# Reviewing a minibinder for the thioesterase YigI

A tryptophan on the N-terminal helix is the most distinctive residue of this site on YigI, a medium/long-chain acyl-CoA thioesterase from Gammaproteobacteria. Acidic side chains share its helix, and a nearby loop presents an arginine.

Target sequence: MSDLLELGRWSLSQQPFSCLMETKFEKAEKGDVVLSLDVRDEFKQNYGAVHGGVISYMIDVGLAYAAASEIRDCVTSELKINYLRPAVGEKIVARAKSIHVGSRQVVCECQVFSRHAEEEILVAIGIGTVNRVTDNRQN

Starting binder, 66 residues: SAEFRRKFRAHLNVFIDIIEDKDPDETNAAKAARFQKMIDALNADLGGQVSAKTMNLFRRIRNKYQ

Co-folded model of the target and the binder:
């Protein structure tokens, strides 16, 4: 296991919400991260598909870690999501990459897949801007 | 506390700097010693305020280079 992946897994373990969601870090390279979670009944809505809020969470955390691998301490400034298909598989996989690394901002993209029977179906995409946290913002 | 978080983040950044430094001339033993120096500095600065889980992460990564 790479040192970056160990750091990513430790970082997830420090965040109570990631622990509640049982989010897993699958791959960690500079500007290229993969996270997943196992679908639980609490994540589902009326049709048995995963709630859009869970998909949005996976995009947010994916963008954040892709950016953090480039600039370390950072906070999401904005995020745009397109929901493409219902997520009906038993696992959600977020694949996030940095697109542009600036001095104070990173632009990232994320693709979210629903996995069922070893097939992955693209269910959402996101693009977002993540800002470097400065010391004068202490929080 | 905010002071603890600021100090801890500074030490964590040194640890990450060591990870990212890909000097081809540095031996594993030398790199392990750099990690140990950071761990000792963290302990001197913050004492027992850092969780065992976090200290075990730093030690586990250092141990890869022994």

The tryptophan, target W10, initially meets F8 and L12 from binder helix 1 and T54 and L57 from binder helix 3. Helix 1 also reaches the target loop at R72 and D73, while helix 3 runs past target D3 and E6.

All structures and binding effects here are computed, so experiments might tell a different story. Each candidate is built on the working design, the best one so far, and compared with it.

## L42V

Predicted affinity goes up with L42V, and the swap enters the working design. Position 42 lies in binder helix 2, where neither leucine nor valine keeps contact with the target, so the contacts do not explain the gain.

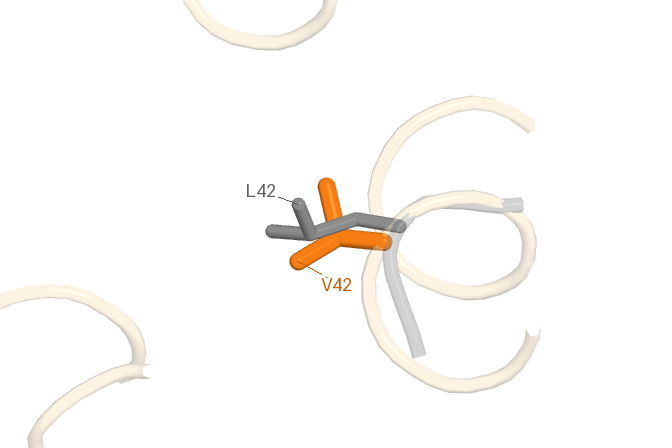
Binder swap L42V, with the old side chain gray and the new one orange; target residues, blue in close-ups, are too distant to appear here. Only one of the repeated predictions is pictured each time, with dashes for its possible hydrogen bonds; a bond that most other predictions lack is treated as absent in the text.

## I61L

In a word, the prediction for I61L is worse, and by a wide margin. Both isomers rest against target D3 and E6 from binder helix 3. The branching of the side chain may matter, though the unchanged contacts offer no explanation. The binder keeps I61.

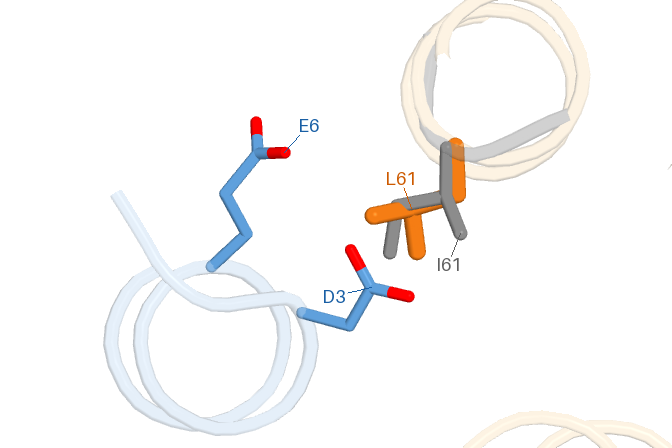
Binder swap I61L beside target D3 and E6.

## T54I+I61S

The T54I+I61S variant is predicted to bind worse and is set aside. Binder I54 still lies against target W10 but lacks the hydroxyl that hydrogen-bonded to it. Binder S61 trades packing on target D3 and E6 for a hydrogen bond to D3, while binder Y65 loses its own bond to that residue. Binder L12 also shifts from target W10 to L7, and binder K53 settles against W10. Either swap could be responsible.

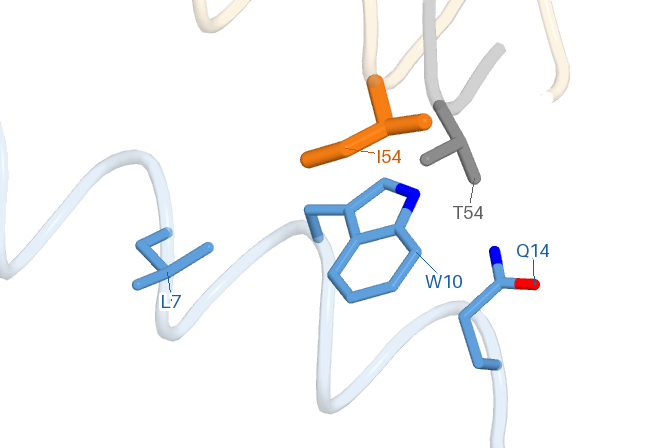
Binder swap T54I with target L7, W10 and Q14.

## D17V

Carrying D17V, the binder is expected to bind far worse than the working design. D17, in binder helix 1, forms a salt bridge with target R72, which uncharged valine cannot do. That is a plausible cause, but the candidate cannot be placed reliably on the target, so its contacts are unknown.

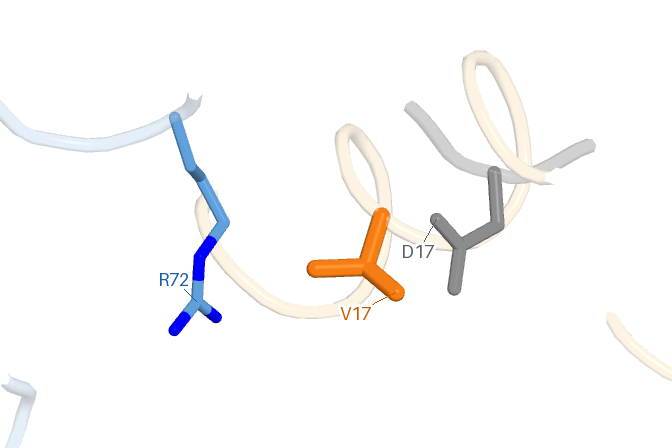
Binder swap D17V near target R72.

## D17E

The computed effect of D17E is unfavorable for binding. Glutamate keeps the charge yet holds no lasting contact with the target, and the backbone hydrogen bond between binder N13 and target R72 disappears along with the salt bridge. Aspartate's shorter reach seems to matter as well as its charge, and binder D17 stays.

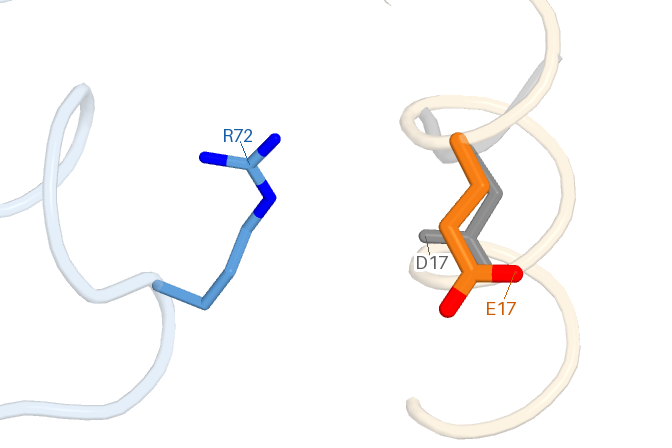
Binder swap D17E near target R72.

## N13H

Predicted affinity drops sharply with N13H. The asparagine, in binder helix 1, makes a backbone hydrogen bond with target R72, whereas histidine leaves the binding arrangement uncertain. Its ring can also form hydrogen bonds, but may be the wrong shape beside this loop.

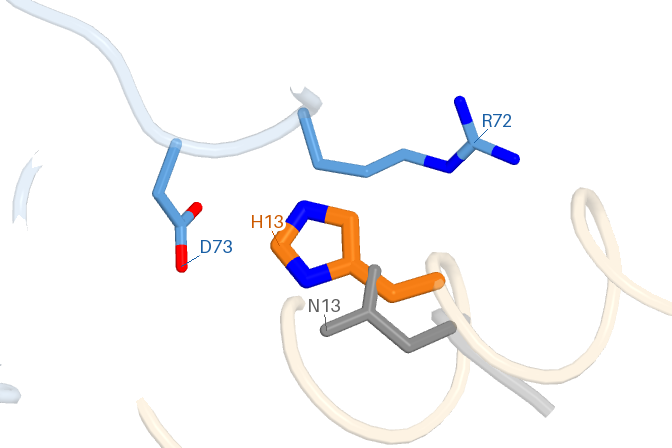
Binder swap N13H with target R72 and D73.

## I61H

The short verdict on I61H is weaker predicted binding. Histidine still sits against target D3 and E6, but binder K64 loses its hydrogen bond to the backbone of target M1, and binder Y65 loses its bond to target D3. The ring may unsettle these neighbors at the end of helix 3. The swap is dropped.

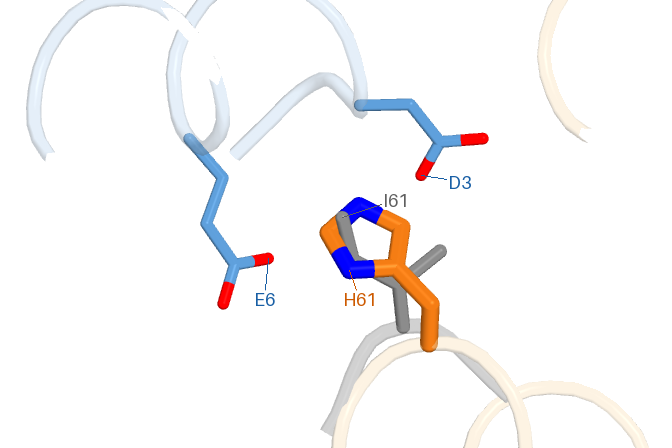
Binder swap I61H beside target D3 and E6.

## N13W

The N13W variant is modelled as binding far worse. Tryptophan replaces the small amide at the binder position that hydrogen-bonds with target R72, and no dependable complex emerges. Together with histidine, this suggests there is little room for a ring here. The binder keeps N13.

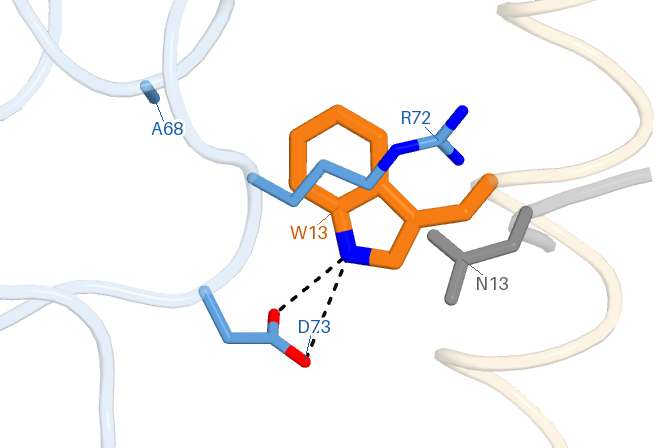
Binder swap N13W with target A68, R72 and D73.

## Q49K+K53E

Carrying Q49K+K53E, the binder is predicted to bind better, and both swaps join the working design. Position 49, in a binder loop, has no persistent target contact before or after. In binder helix 3, K53 hydrogen-bonds to target S13, while E53 bonds to both S13 and Q14. A carboxylate can accept bonds from their hydroxyl and amide groups, which may help, but neither swap is tested alone.

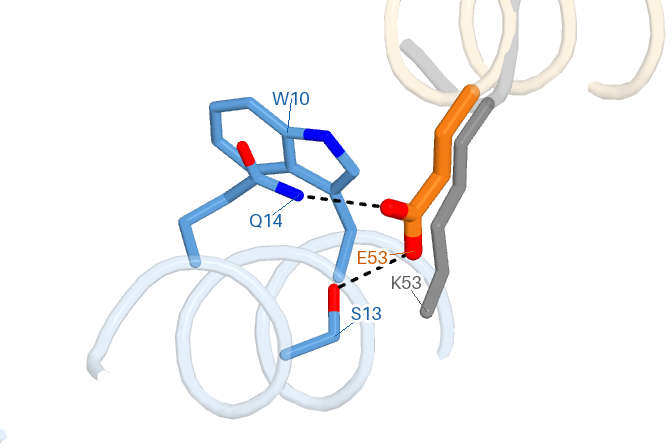
Binder swap K53E with target W10, S13 and Q14.

## R60K+I61R

The computed effect of R60K+I61R is strongly unfavorable, and neither swap is kept. In the working design, binder R60 forms a salt bridge with target E6, and binder I61 only grazes target D3 and E6. The candidate has no trustworthy placement. Its positive charges might seem suited to this acidic patch, but lysine may bridge less well, or arginine may crowd position 61.

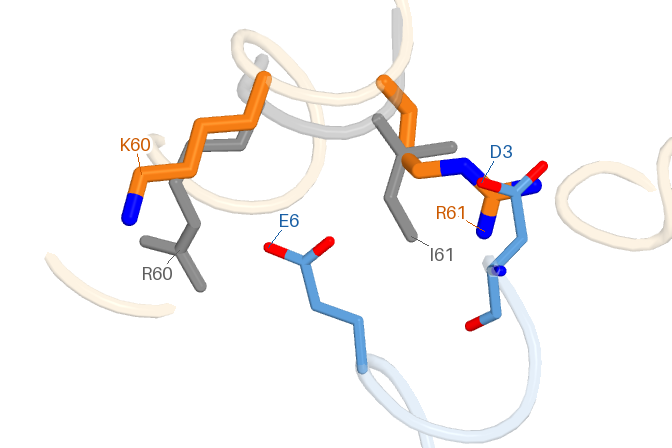
Binder swaps R60K+I61R, laid onto the earlier design's pose, with target D3 and E6.

## L57F

Predicted affinity rises with L57F, which is carried forward. From binder helix 3, leucine contacts target E6 and W10, and phenylalanine keeps both while also reaching target L7. The larger ring probably covers this hydrophobic surface more fully. The gain comes even though binder E53 loses its hydrogen bond to target Q14.

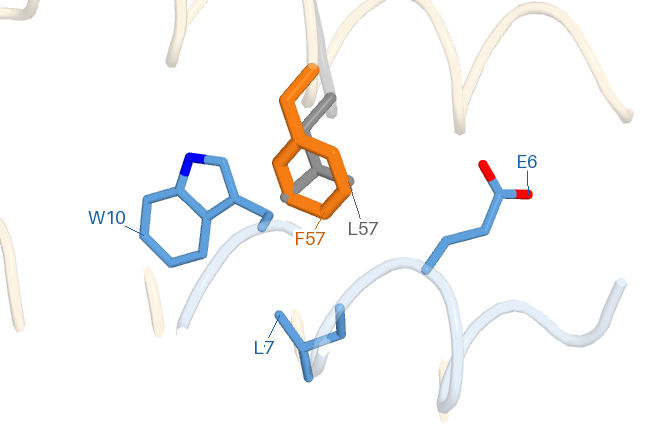
Binder swap L57F against target E6, L7 and W10.

## I61Y

Summed up briefly, the prediction for I61Y is much worse. Isoleucine now packs only against target E6. Tyrosine adds packing and hydrogen bonds to target D3, including its backbone. However, binder R60 loses its salt bridge with target E6, and binder K64 and Y65 lose their hydrogen bonds to target M1 and D3, respectively. The new contacts apparently fail to repay what the bulky ring displaces, so I61 stays.

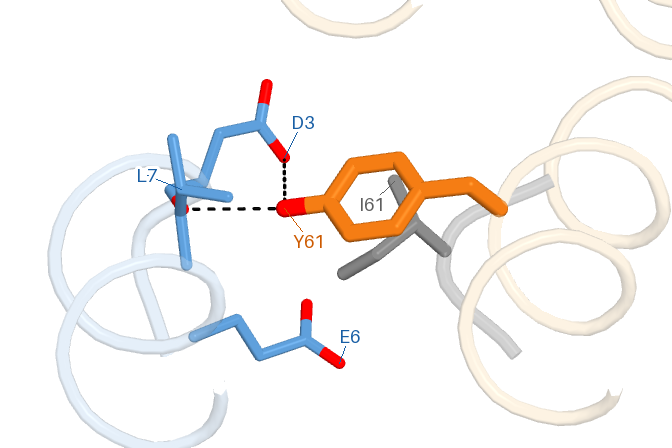
Binder swap I61Y with target D3, E6 and L7.

## E53L+F57M

The E53L+F57M variant is expected to bind worse and is not adopted. Binder E53 by now only brushes target S13 and Q14, and leucine makes similarly faint contact with these and W10. Binder M57 keeps target L7 and W10 but loses E6, while binder I61 gains packing against target D3. Replacing a flat ring with a flexible chain may be costly, although the two swaps cannot be separated.

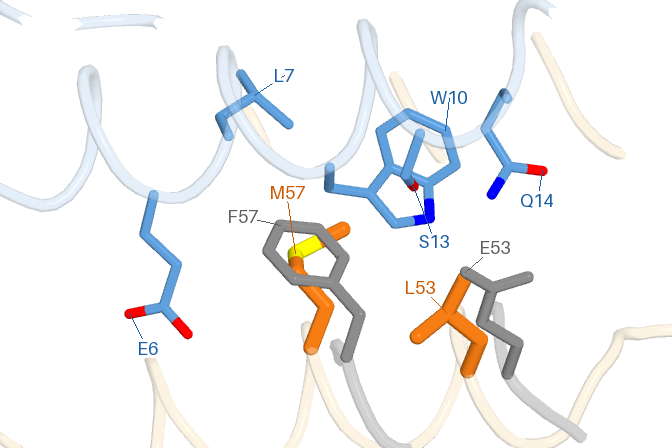
Binder swaps E53L+F57M with target E6, L7, W10, S13 and Q14.

## F8M+L12Y

With F8M+L12Y in helix 1, the binder is predicted to bind far worse than the working design. Both original residues lie against target W10. Binder Y12 still does, but M8 loses steady contact, and binder T54 no longer hydrogen-bonds to the tryptophan. The pair seems to disturb the fit around the indole, with neither swap singled out, and both are dropped.

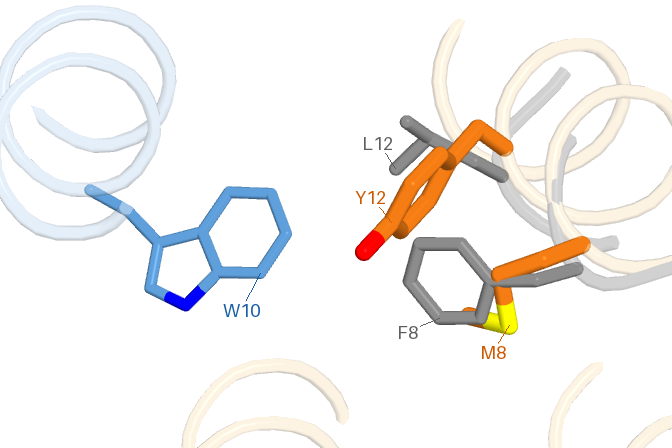
Binder swaps F8M+L12Y around target W10.

## A2T

The modelled effect of A2T is neutral for binding, so alanine stays. At the start of binder helix 1, A2 touches N139, the last residue of the target sequence. Threonine does not sustain that contact, which suggests it contributes little.

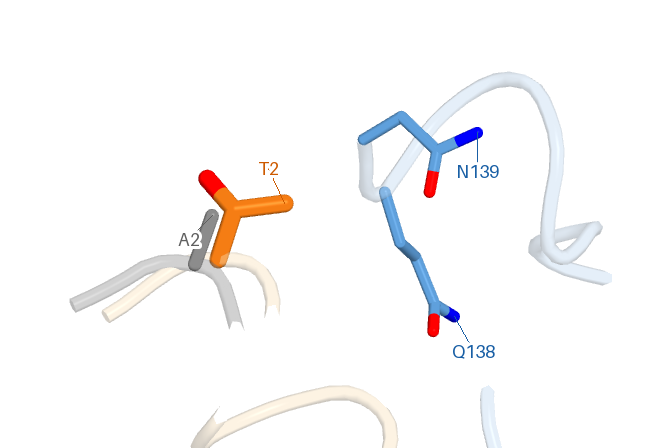
Binder swap A2T near target Q138 and N139.

## E20N+R60A

Predicted affinity falls steeply with E20N+R60A, and the candidate is set aside. Binder E20 in helix 1 pairs with target R72, and binder R60 in helix 3 with target E6. Afterwards, binder N20 only skims target L4, and A60 has no steady partner. Binder N13 gains packing against target R72, apparently too little to compensate. Lost charge pairing is the likely cause, though each swap's share is unknown.

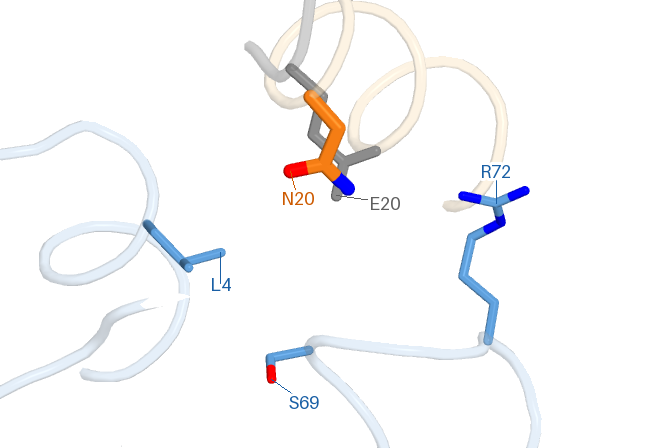
Binder swap E20N with target L4, S69 and R72.

## F57Y

One word covers the prediction for F57Y: worse. Tyrosine meets the same target residues, E6, L7 and W10, so the contacts do not account for the loss. Its hydroxyl may be costly to bury against a partly hydrophobic surface. The binder keeps F57.

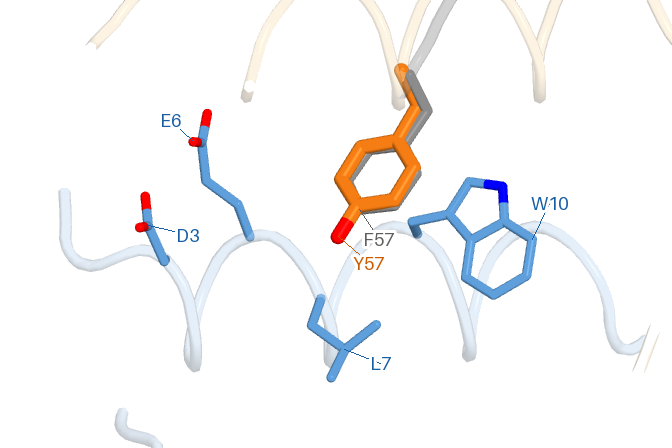
Binder swap F57Y with target D3, E6, L7 and W10.

## E20D+Y65L

The E20D+Y65L variant is computed to bind far worse, and its position on the target is unresolved. In the working design, binder E20 forms a salt bridge with target R72, while binder Y65 packs against and hydrogen-bonds to target D3. Aspartate may fall short of the arginine, and leucine has no hydroxyl to offer. Either could matter, and neither is kept.

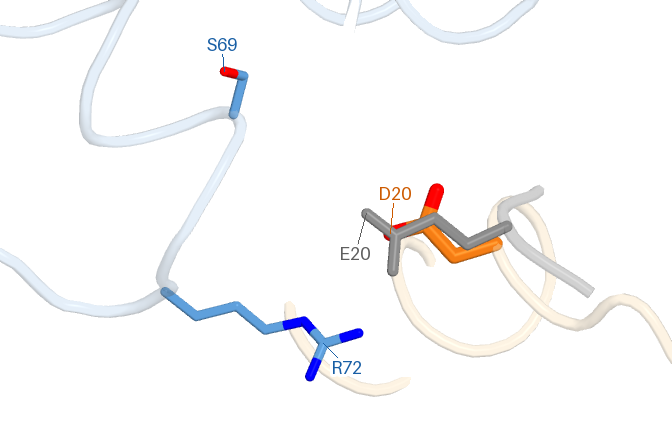
Binder swap E20D with target S69 and R72.

## A2V

Carrying A2V, the binder is predicted to bind much like the working design, which stays unchanged. Valine preserves alanine's contact with target N139. Since threonine loses that contact with a similar result, binder position 2 appears tolerant.

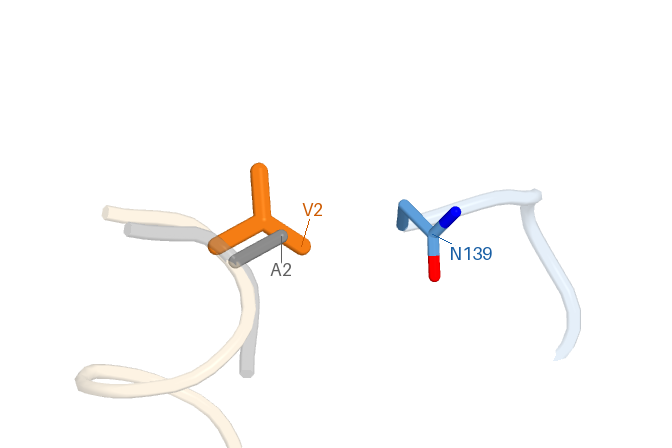
Binder swap A2V beside target N139.

## L42V+Q49K+K53E+L57F

The best design overall carries these four swaps. It is predicted to bind far better than the starting binder, and its interface is modelled with confidence.

Final sequence: SAEFRRKFRAHLNVFIDIIEDKDPDETNAAKAARFQKMIDAVNADLGGKVSAETMNFFRRIRNKYQ

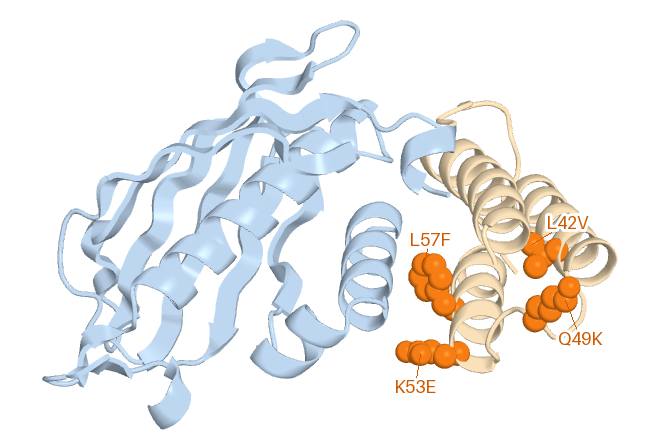
The whole final complex, with the target pale blue, the binder pale orange and the side chains of L42V+Q49K+K53E+L57F as orange spheres.

## What this target wants from a binder

Around target W10, the predictions favor hydrophobic packing from binder F8, L12 and F57, with a hydrogen bond from T54. Phenylalanine does better at position 57 than leucine or tyrosine, suggesting a need for a large nonpolar ring. The evidence for positions 8, 12 and 54 comes only from paired swaps.

At target R72, they favor a compact amide at binder position 13 and aspartate at 17, where even glutamate does worse. Binder E20 is also worth keeping, though it is never changed alone. Binder R9, I16 and I19 contact the target but remain untested.

Along target D3 and E6, they favor retaining the binder's positive R60 and K64 and hydrogen-bonding Y65, with isoleucine at 61. Every candidate that replaces this isoleucine fares worse.

Binder V42 and the K49 and E53 pair belong in the favored design, although none makes a firm target contact in the final model. The changes to avoid are rings at binder positions 13 and 61, a hydroxyl on the ring at 57, removal of salt bridges, and swaps that win new contacts at their neighbors' expense.